Biochemist: What is the target, and where does the binder sit?

Structural biologist: It is a protein containing the C-terminal domain of McjB, the microcin J25-processing protein. The site spans helices, loops and strands, mixing arginines with hydrophobic side chains. All structures and changes in binding here are computed, not measured.

Biochemist: The target sequence is: MTTEMTMPRRGAGAGGVRLRAAIAAAFVLARLKPGRLRRVLARCSRGARPASYAETLEVLEAVVATSRRCASRYGCLPRSVAVALACRMSGVWPDWCAGVWATPPFSPHAWVLAQGRTVGEQAEAADLRPLMVVTVREGSQGERGGGDDDGNGTAGSGSGSGPGPGQTA

The starting binder, a 75-residue minibinder, is: MSEEELMRLTDELFSELKAEGKAKKLFANNKEDRRIYRLMAKKLKEKGYSKEERYEALDFYEFLAQMHILFFGPN

In silico complex, binder last:
Amino acid sequence: MTTEMTMPRRGAGAGGVRLRAAIAAAFVLARLKPGRLRRVLARCSRGARPASYAETLEVLEAVVATSRRCASRYGCLPRSVAVALACRMSGVWPDWCAGVWATPPFSPHAWVLAQGRTVGEQAEAADLRPLMVVTVREGSQGERGGGDDDGNGTAGSGSGSGPGPGQTA
Amino acid sequence: MSEEELMRLTDELFSELKAEGKAKKLFANNKEDRRIYRLMAKKLKEKGYSKEERYEALDFYEFLAQMHILFFGPN
Repeated sequence: MTTEMTMPRRGAGAGGVRLRAAIAAAFVLARLKPGRLRRVLARCSRGARPASYAETLEVLEAVVATSRRCASRYGCLPRSVAVALACRMSGVWPDWCAGVWATPPFSPHAWVLAQGRTVGEQAEAADLRPLMVVTVREGSQGERGGGDDDGNGTAGSGSGSGPGPGQTA
Repeated sequence: MSEEELMRLTDELFSELKAEGKAKKLFANNKEDRRIYRLMAKKLKEKGYSKEERYEALDFYEFLAQMHILFFGPN
């Protein structure tokens, strides 16, 4: 017996509207010309922090509970975009990926990764070959130090941090 | 249905639409793809497919269109 309980679980009320907006936008974006989808998603991802696995999974579960088409085994593109957009509304971004399954016949697929793991897929990351990835800036979390005006000090000293090792050695 | 069966069904439906003069090529643009989608839905119902089978076939068609445009652009 599959039961949708008589009362759906309610997140924050505004969350439901935002979730449905993200799903609607995902279906529109899923029909964009080559490259445009990647560019739109890249713009959407700017400023977001990497999503954790747990929060991305929660979003994916909400998306598939809300949209039959996203829940379909053939709904991977709008599903993955909807998850990314909904995460962005909470200030985070999972890695959005599109590519192919790694074994013949190399069928196309779209998915999200969080903390290096596929979210809501039976496939593991090793089963898939990404051809497009939209991720937040690599390796720079927390790298933004305060703008200090120390620039004068470090510049003045001769090269204390000279290139260390002779790389050509 | 298996993916192979869905591909064959999609090819059959498109071939019929083409023979009837109702379609020329798949994935040319979004408006035409929506028109073909609706025509395929009608044919699936006329052929006696269950609601679940029709959803699966139409979801598969939409998947083909989305992925074709994403990786290759419109025809």

The first trial changes the binder's Tyr55 to Asn, in helix 3. What happens?

Structural biologist: The mutation is predicted to be tolerated, with no gain, so the starting design remains the baseline. Asn rests against the target's Arg68 as Tyr does, suggesting that the ring is dispensable.

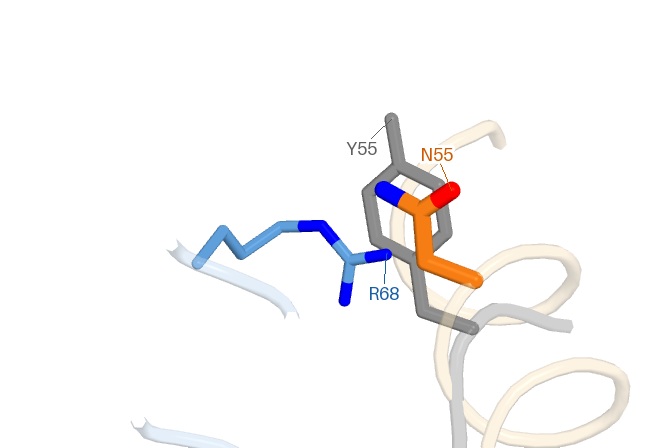
Tyr55 to Asn beside the target's Arg68, with the old side chain gray, the new one orange and target residues blue. Here and below, any dashes link polar atoms that lie close in one sampled model; some don't hold up in repeat predictions, and the text doesn't count them.

Biochemist: And Phe63 to Trp, further along that helix?

Structural biologist: Computed binding hardly moves, and the baseline stays. Phe lies against the target's Tyr74, Cys76 and Pro108. The larger ring seems to fit, though it gives up Cys76.

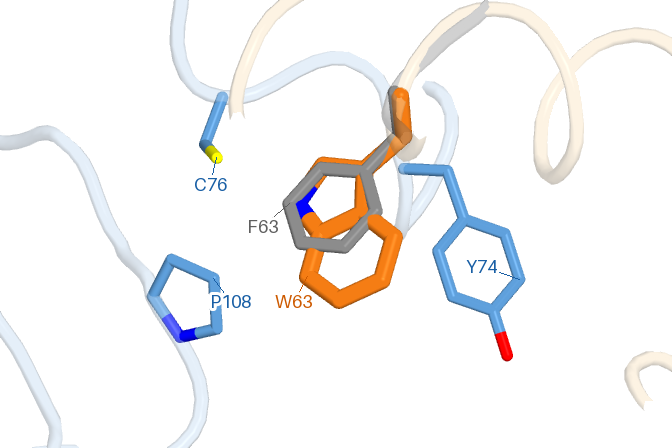
Phe63 to Trp with the target's Tyr74, Cys76 and Pro108.

Biochemist: What about Leu6 to Met in helix 1, with Asp33 to Asn in helix 2?

Structural biologist: The pair is predicted to weaken binding greatly. Met keeps Leu's contact with the target's Tyr74, but neutral Asn loses Asp's salt bridge to the target's Arg31. The binder's Leu70 and Phe71 also shift their contacts. The lost charge is a plausible cause, but neither mutation is isolated.

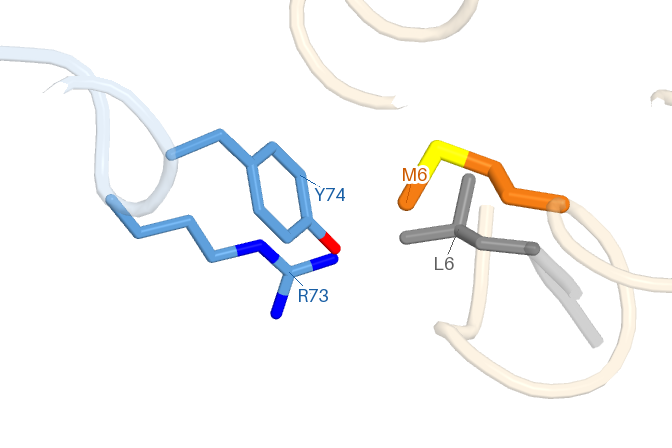
Leu6 to Met near the target's Arg73 and Tyr74.

Biochemist: Next come Phe60 to Thr and Ile69 to Gln, both in helix 3.

Structural biologist: Computed binding falls steeply, and the binder cannot be placed reliably. In the baseline, Phe60 leans on the target's Tyr74, while Ile69 only grazes the target's Arg31 to Pro34 stretch. Losing the ring may be the greater cost, though the two cannot be separated.

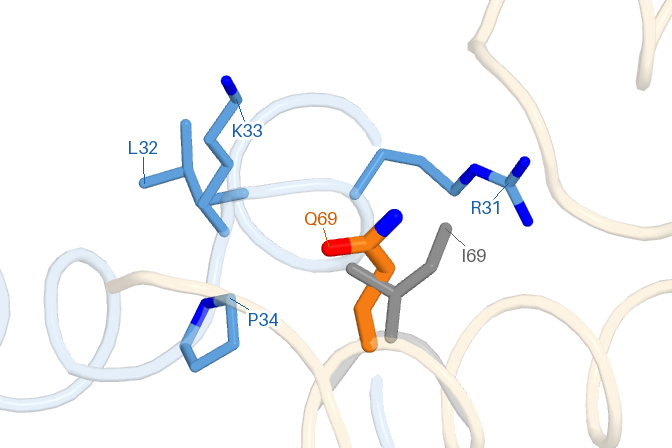
Ile69 to Gln, overlaid on the earlier design's pose, with the target's Arg31, Leu32, Lys33 and Pro34.

Biochemist: How do Glu56 to Leu and Phe63 to Leu fare together?

Structural biologist: They are predicted to be very damaging. Position 56 trades a salt bridge with the target's Arg73 for contact with its Tyr74. Leu63 still meets the target's Tyr74 and Cys76 but falls short of Pro108. Either loss could matter.

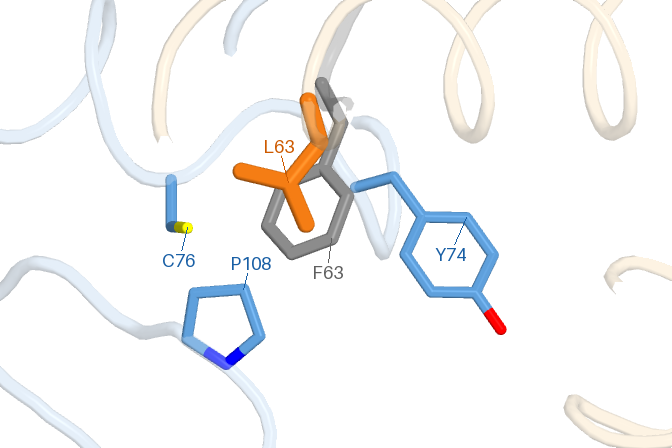
Phe63 to Leu among the target's Tyr74, Cys76 and Pro108.

Biochemist: And Asp59 to Trp with Phe60 to Ile?

Structural biologist: Computed binding drops sharply, leaving no trustworthy pose. In the baseline, Asp59 forms a salt bridge with the target's Arg68 and a hydrogen bond with its Ser72. Bulky, uncharged Trp is a poor mimic, and Ile removes the neighbouring ring, so both may contribute.

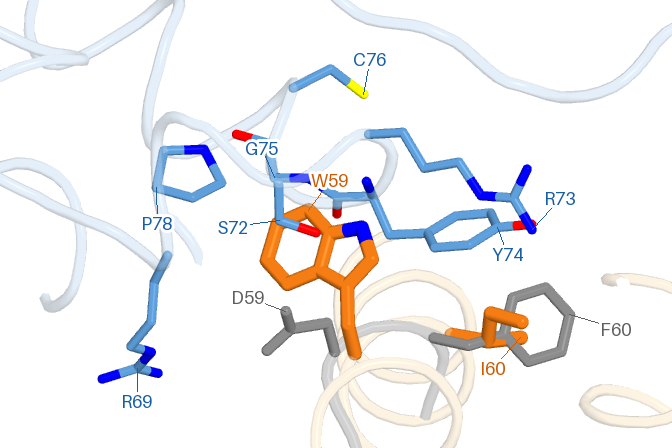
Asp59 to Trp and Phe60 to Ile, overlaid on the earlier design's pose, near the target's Ser72, Arg73 and Tyr74.

Biochemist: What does Asp59 to Thr do alone?

Structural biologist: It is predicted to weaken binding severely. The salt bridge and hydrogen bond both vanish, and Thr only brushes the target's Ser72 and Tyr74. A small polar group apparently cannot replace the carboxylate.

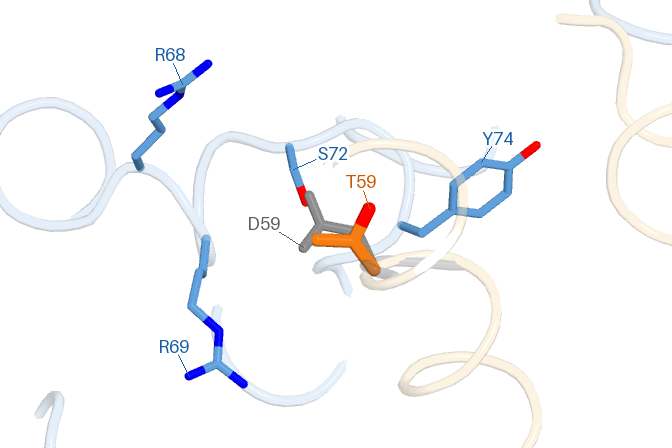
Asp59 to Thr with the target's Arg68, Arg69, Ser72 and Tyr74.

Biochemist: Now Leu6 to Ala, plus Glu62 to Arg in helix 3?

Structural biologist: This combination is predicted to be highly damaging, and the binder's placement becomes uncertain. Ala shortens a side chain that meets the target's Tyr74. Glu62 lies just within reach of the target's Arg31 and Arg69, which might repel an incoming Arg. Neither explanation is tested alone.

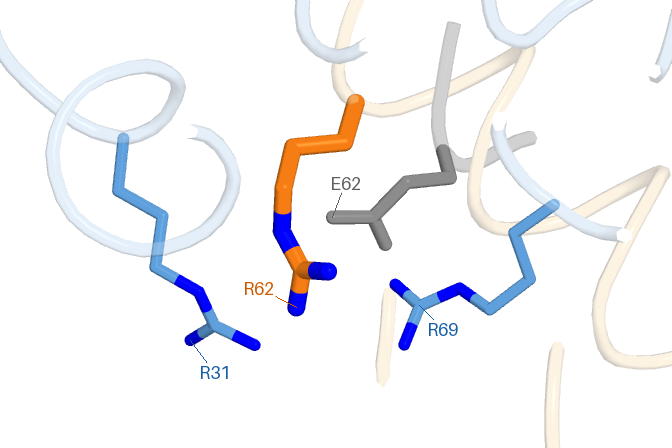
Glu62 to Arg near the target's Arg31 and Arg69.

Biochemist: What about the binder's Ile69 to Arg?

Structural biologist: It is predicted to strengthen binding, and becomes the baseline. Where Ile makes only glancing contact, Arg lies against the target's Arg31. The binder's Leu70 also moves from the target's Leu37 to its Pro34. Arginines can stack despite their like charges, so the added reach and contact probably outweigh any repulsion.

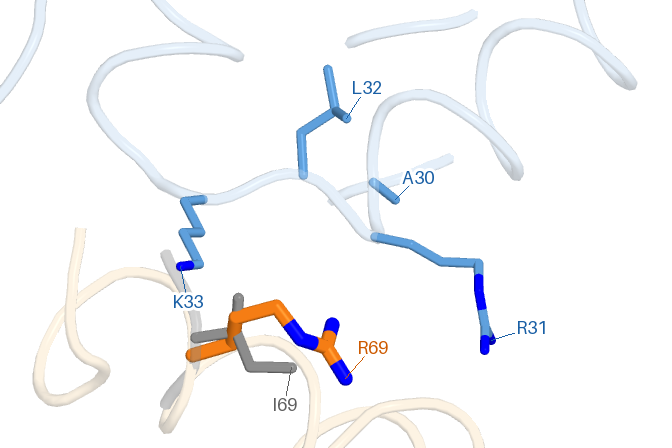
Ile69 to Arg beside the target's Ala30, Arg31, Leu32 and Lys33.

Biochemist: On that baseline, what does Asp59 to Asn do?

Structural biologist: Computed binding goes far down, so Asp stays. Asn has nearly the same shape, yet loses the links to the target's Arg68 and Ser72. Together with the Thr result, this points to the negative charge as what matters.

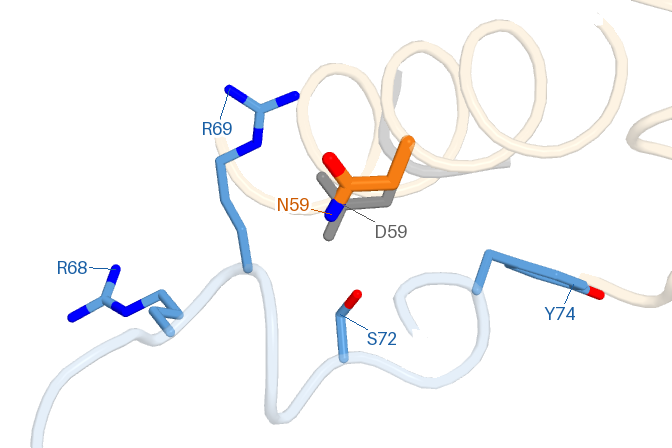
Asp59 to Asn with the target's Arg68, Arg69, Ser72 and Tyr74.

Biochemist: And Tyr55 to Asn together with Phe63 to Tyr?

Structural biologist: The pair is predicted to be advantageous, and both mutations join the baseline. Asn55 keeps the contact with the target's Arg68. Tyr63 retains Phe's contacts with the target's Tyr74 and Cys76, and adds a hydrogen bond to the backbone of its Pro108. The binder's Arg69 also reaches the target's Leu32. Since Asn55 alone is neutral in the starting design, the new hydroxyl is the likelier source of the gain.

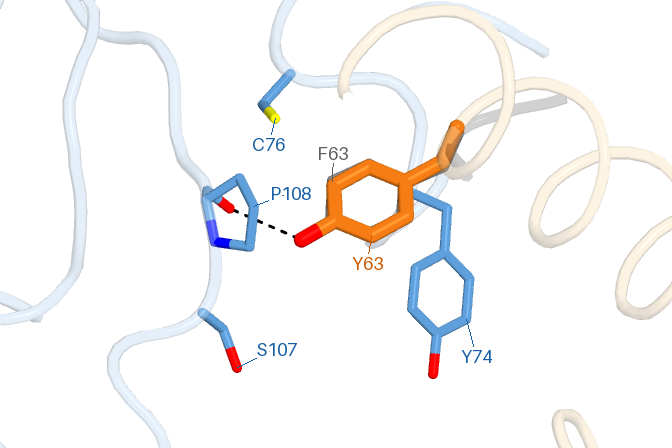
Phe63 to Tyr with the target's Tyr74, Cys76, Ser107 and Pro108.

Biochemist: What follows from Tyr63 to Thr?

Structural biologist: Computed binding plunges, and no dependable pose emerges. Thr has a hydroxyl too, but is presumably too short to lie across the target's Tyr74 and Cys76 and still reach its Pro108.

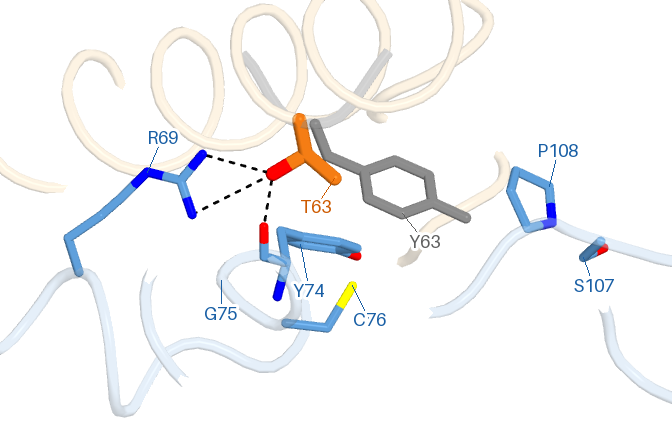
Tyr63 to Thr near the target's Tyr74, Cys76, Ser107 and Pro108.

Biochemist: How about Arg34 to Lys in helix 2, with Glu62 to Tyr?

Structural biologist: They are predicted to weaken binding, so the baseline stands. The binder's Arg34 lies against the target's Arg31 despite their like charges, whereas Lys makes no lasting contact. Glu62 by now forms salt bridges with the target's Arg31 and Arg69, and Tyr merely rests on the latter. Losing the acid may explain the decline, though Lys could share the blame.

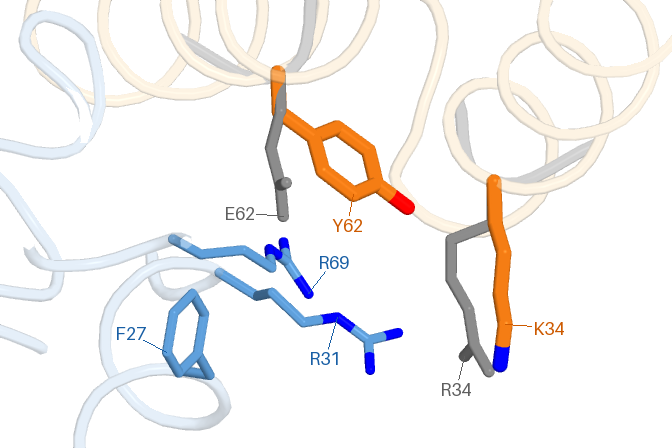
Glu62 to Tyr and Arg34 to Lys with the target's Phe27, Arg31 and Arg69.

Biochemist: And Met67 to Ile in helix 3, with Asn75 to Tyr at the binder's tail?

Structural biologist: Together they are predicted to be severely damaging. Met spans the target's Pro108 and His109, while Ile keeps only Pro108. Position 75 just skims the target's Lys33 either way. The binder's Arg69 and Phe71 also lose the target's Leu32 and Ala98, respectively. The contacts cast more suspicion on Ile67, without proving it.

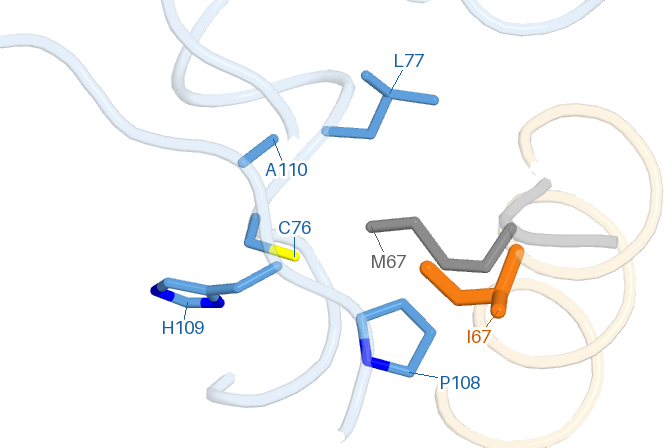
Met67 to Ile near the target's Leu77, Pro108 and His109.

Biochemist: What happens with Arg34 to Gln and Glu56 to Ile?

Structural biologist: Computed binding is essentially unchanged, and neither is kept. Gln scarcely reaches the target's Arg31, Ile swaps the salt bridge with its Arg73 for contact with its Tyr74, and the binder's Arg69 leaves the target's Leu32. Unless the effects cancel, Arg34 and Glu56 are replaceable, which hints that Tyr62 and Leu63 drive the losses in the earlier pairs.

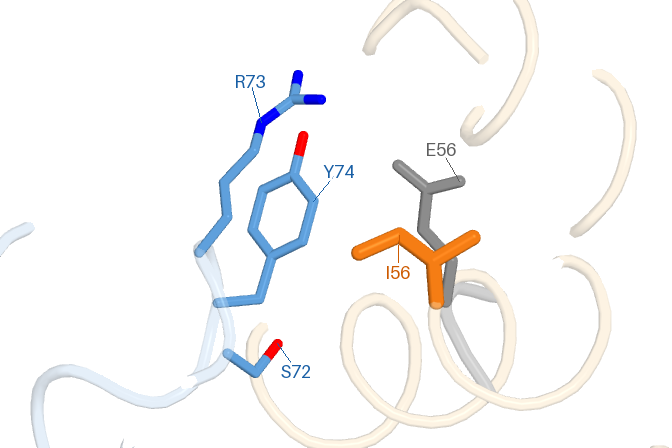
Glu56 to Ile beside the target's Ser72, Arg73 and Tyr74.

Biochemist: And Tyr63 to Gln?

Structural biologist: It is predicted to weaken binding drastically. Gln touches the target's Tyr74 and hydrogen bonds to that residue's backbone, but loses Cys76 and Pro108. The binder's Arg69 again leaves the target's Leu32. A hydrogen bond elsewhere seems no substitute for a ring filling this space.

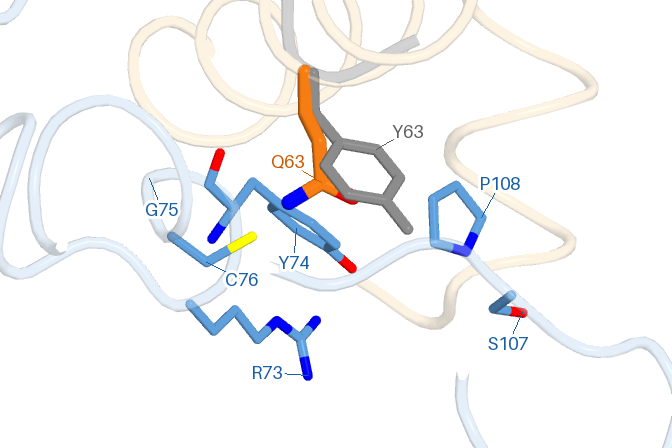
Tyr63 to Gln with the target's Tyr74, Cys76 and Pro108.

Biochemist: What does Met67 to Leu do?

Structural biologist: Computed binding goes down a long way. Leu keeps the target's Pro108 and gains its Leu77, but loses its His109, as Ile does. The binder's Arg69 also comes away from the target's Arg31 and Leu32. Met's long, flexible chain probably fits where branched ones do not.

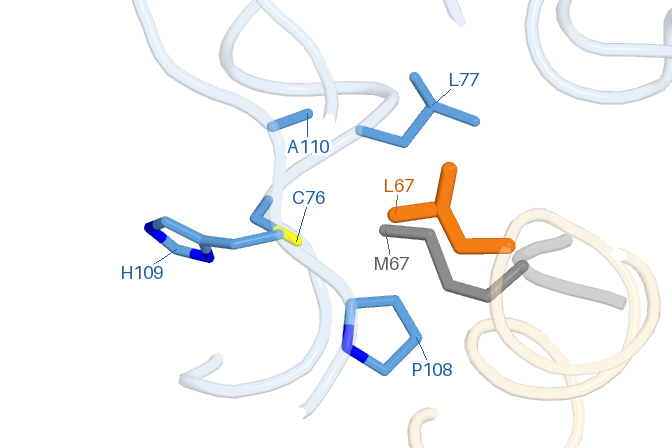
Met67 to Leu near the target's Leu77, Pro108 and His109.

Biochemist: And Phe60 to Tyr?

Structural biologist: It is predicted to be tolerated, without benefit, so Phe stays. Both rings rest on the target's Tyr74, and the hydroxyl finds no evident partner.

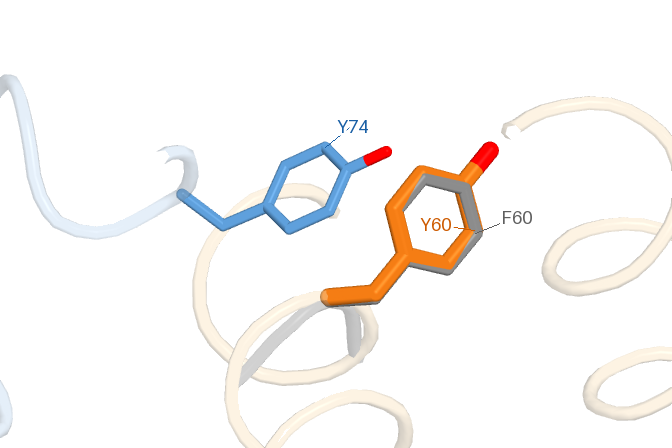
Phe60 to Tyr against the target's Tyr74.

Biochemist: Which design comes out best overall?

Structural biologist: The one carrying Tyr55 to Asn, Phe63 to Tyr and Ile69 to Arg. It is predicted to bind more strongly than the starting design, with a confidently modelled interface.

Its sequence is: MSEEELMRLTDELFSELKAEGKAKKLFANNKEDRRIYRLMAKKLKEKGYSKEERNEALDFYEYLAQMHRLFFGPN

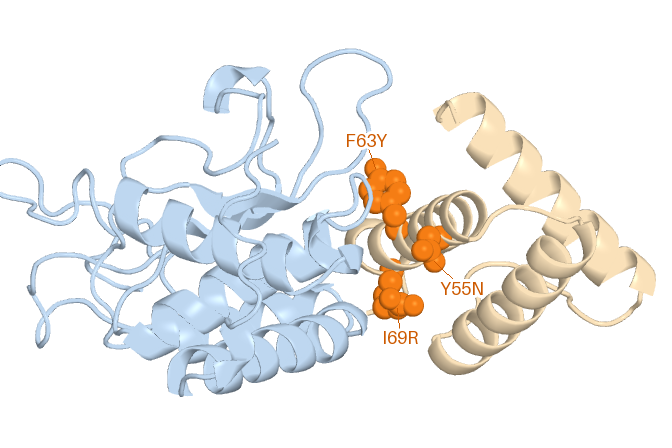
The final complex, with the target pale blue, the binder pale orange and side chains that differ from the start as orange spheres.

Biochemist: So what does this target want from a binder?

Structural biologist: The predictions favor an interface carried mainly by the binder's helix 3. They favor Asp59 facing the target's Arg68 and Ser72, and probably an acid at 62 between its Arg31 and Arg69. Binder positions 60 and 63 appear to need aromatic rings against the target's Tyr74, preferably Tyr at 63 to reach the Pro108 backbone. Met suits position 67, against the target's Pro108 and His109, and Arg suits 69, along its Arg31 and Leu32. The binder's Leu70 and Phe71 add hydrophobic contacts, though neither is varied here.

Binder positions 34, 55 and 56 look more forgiving. The predictions argue against neutralizing Asp59, removing the ring at 60 or 63, or putting a branched side chain at 67.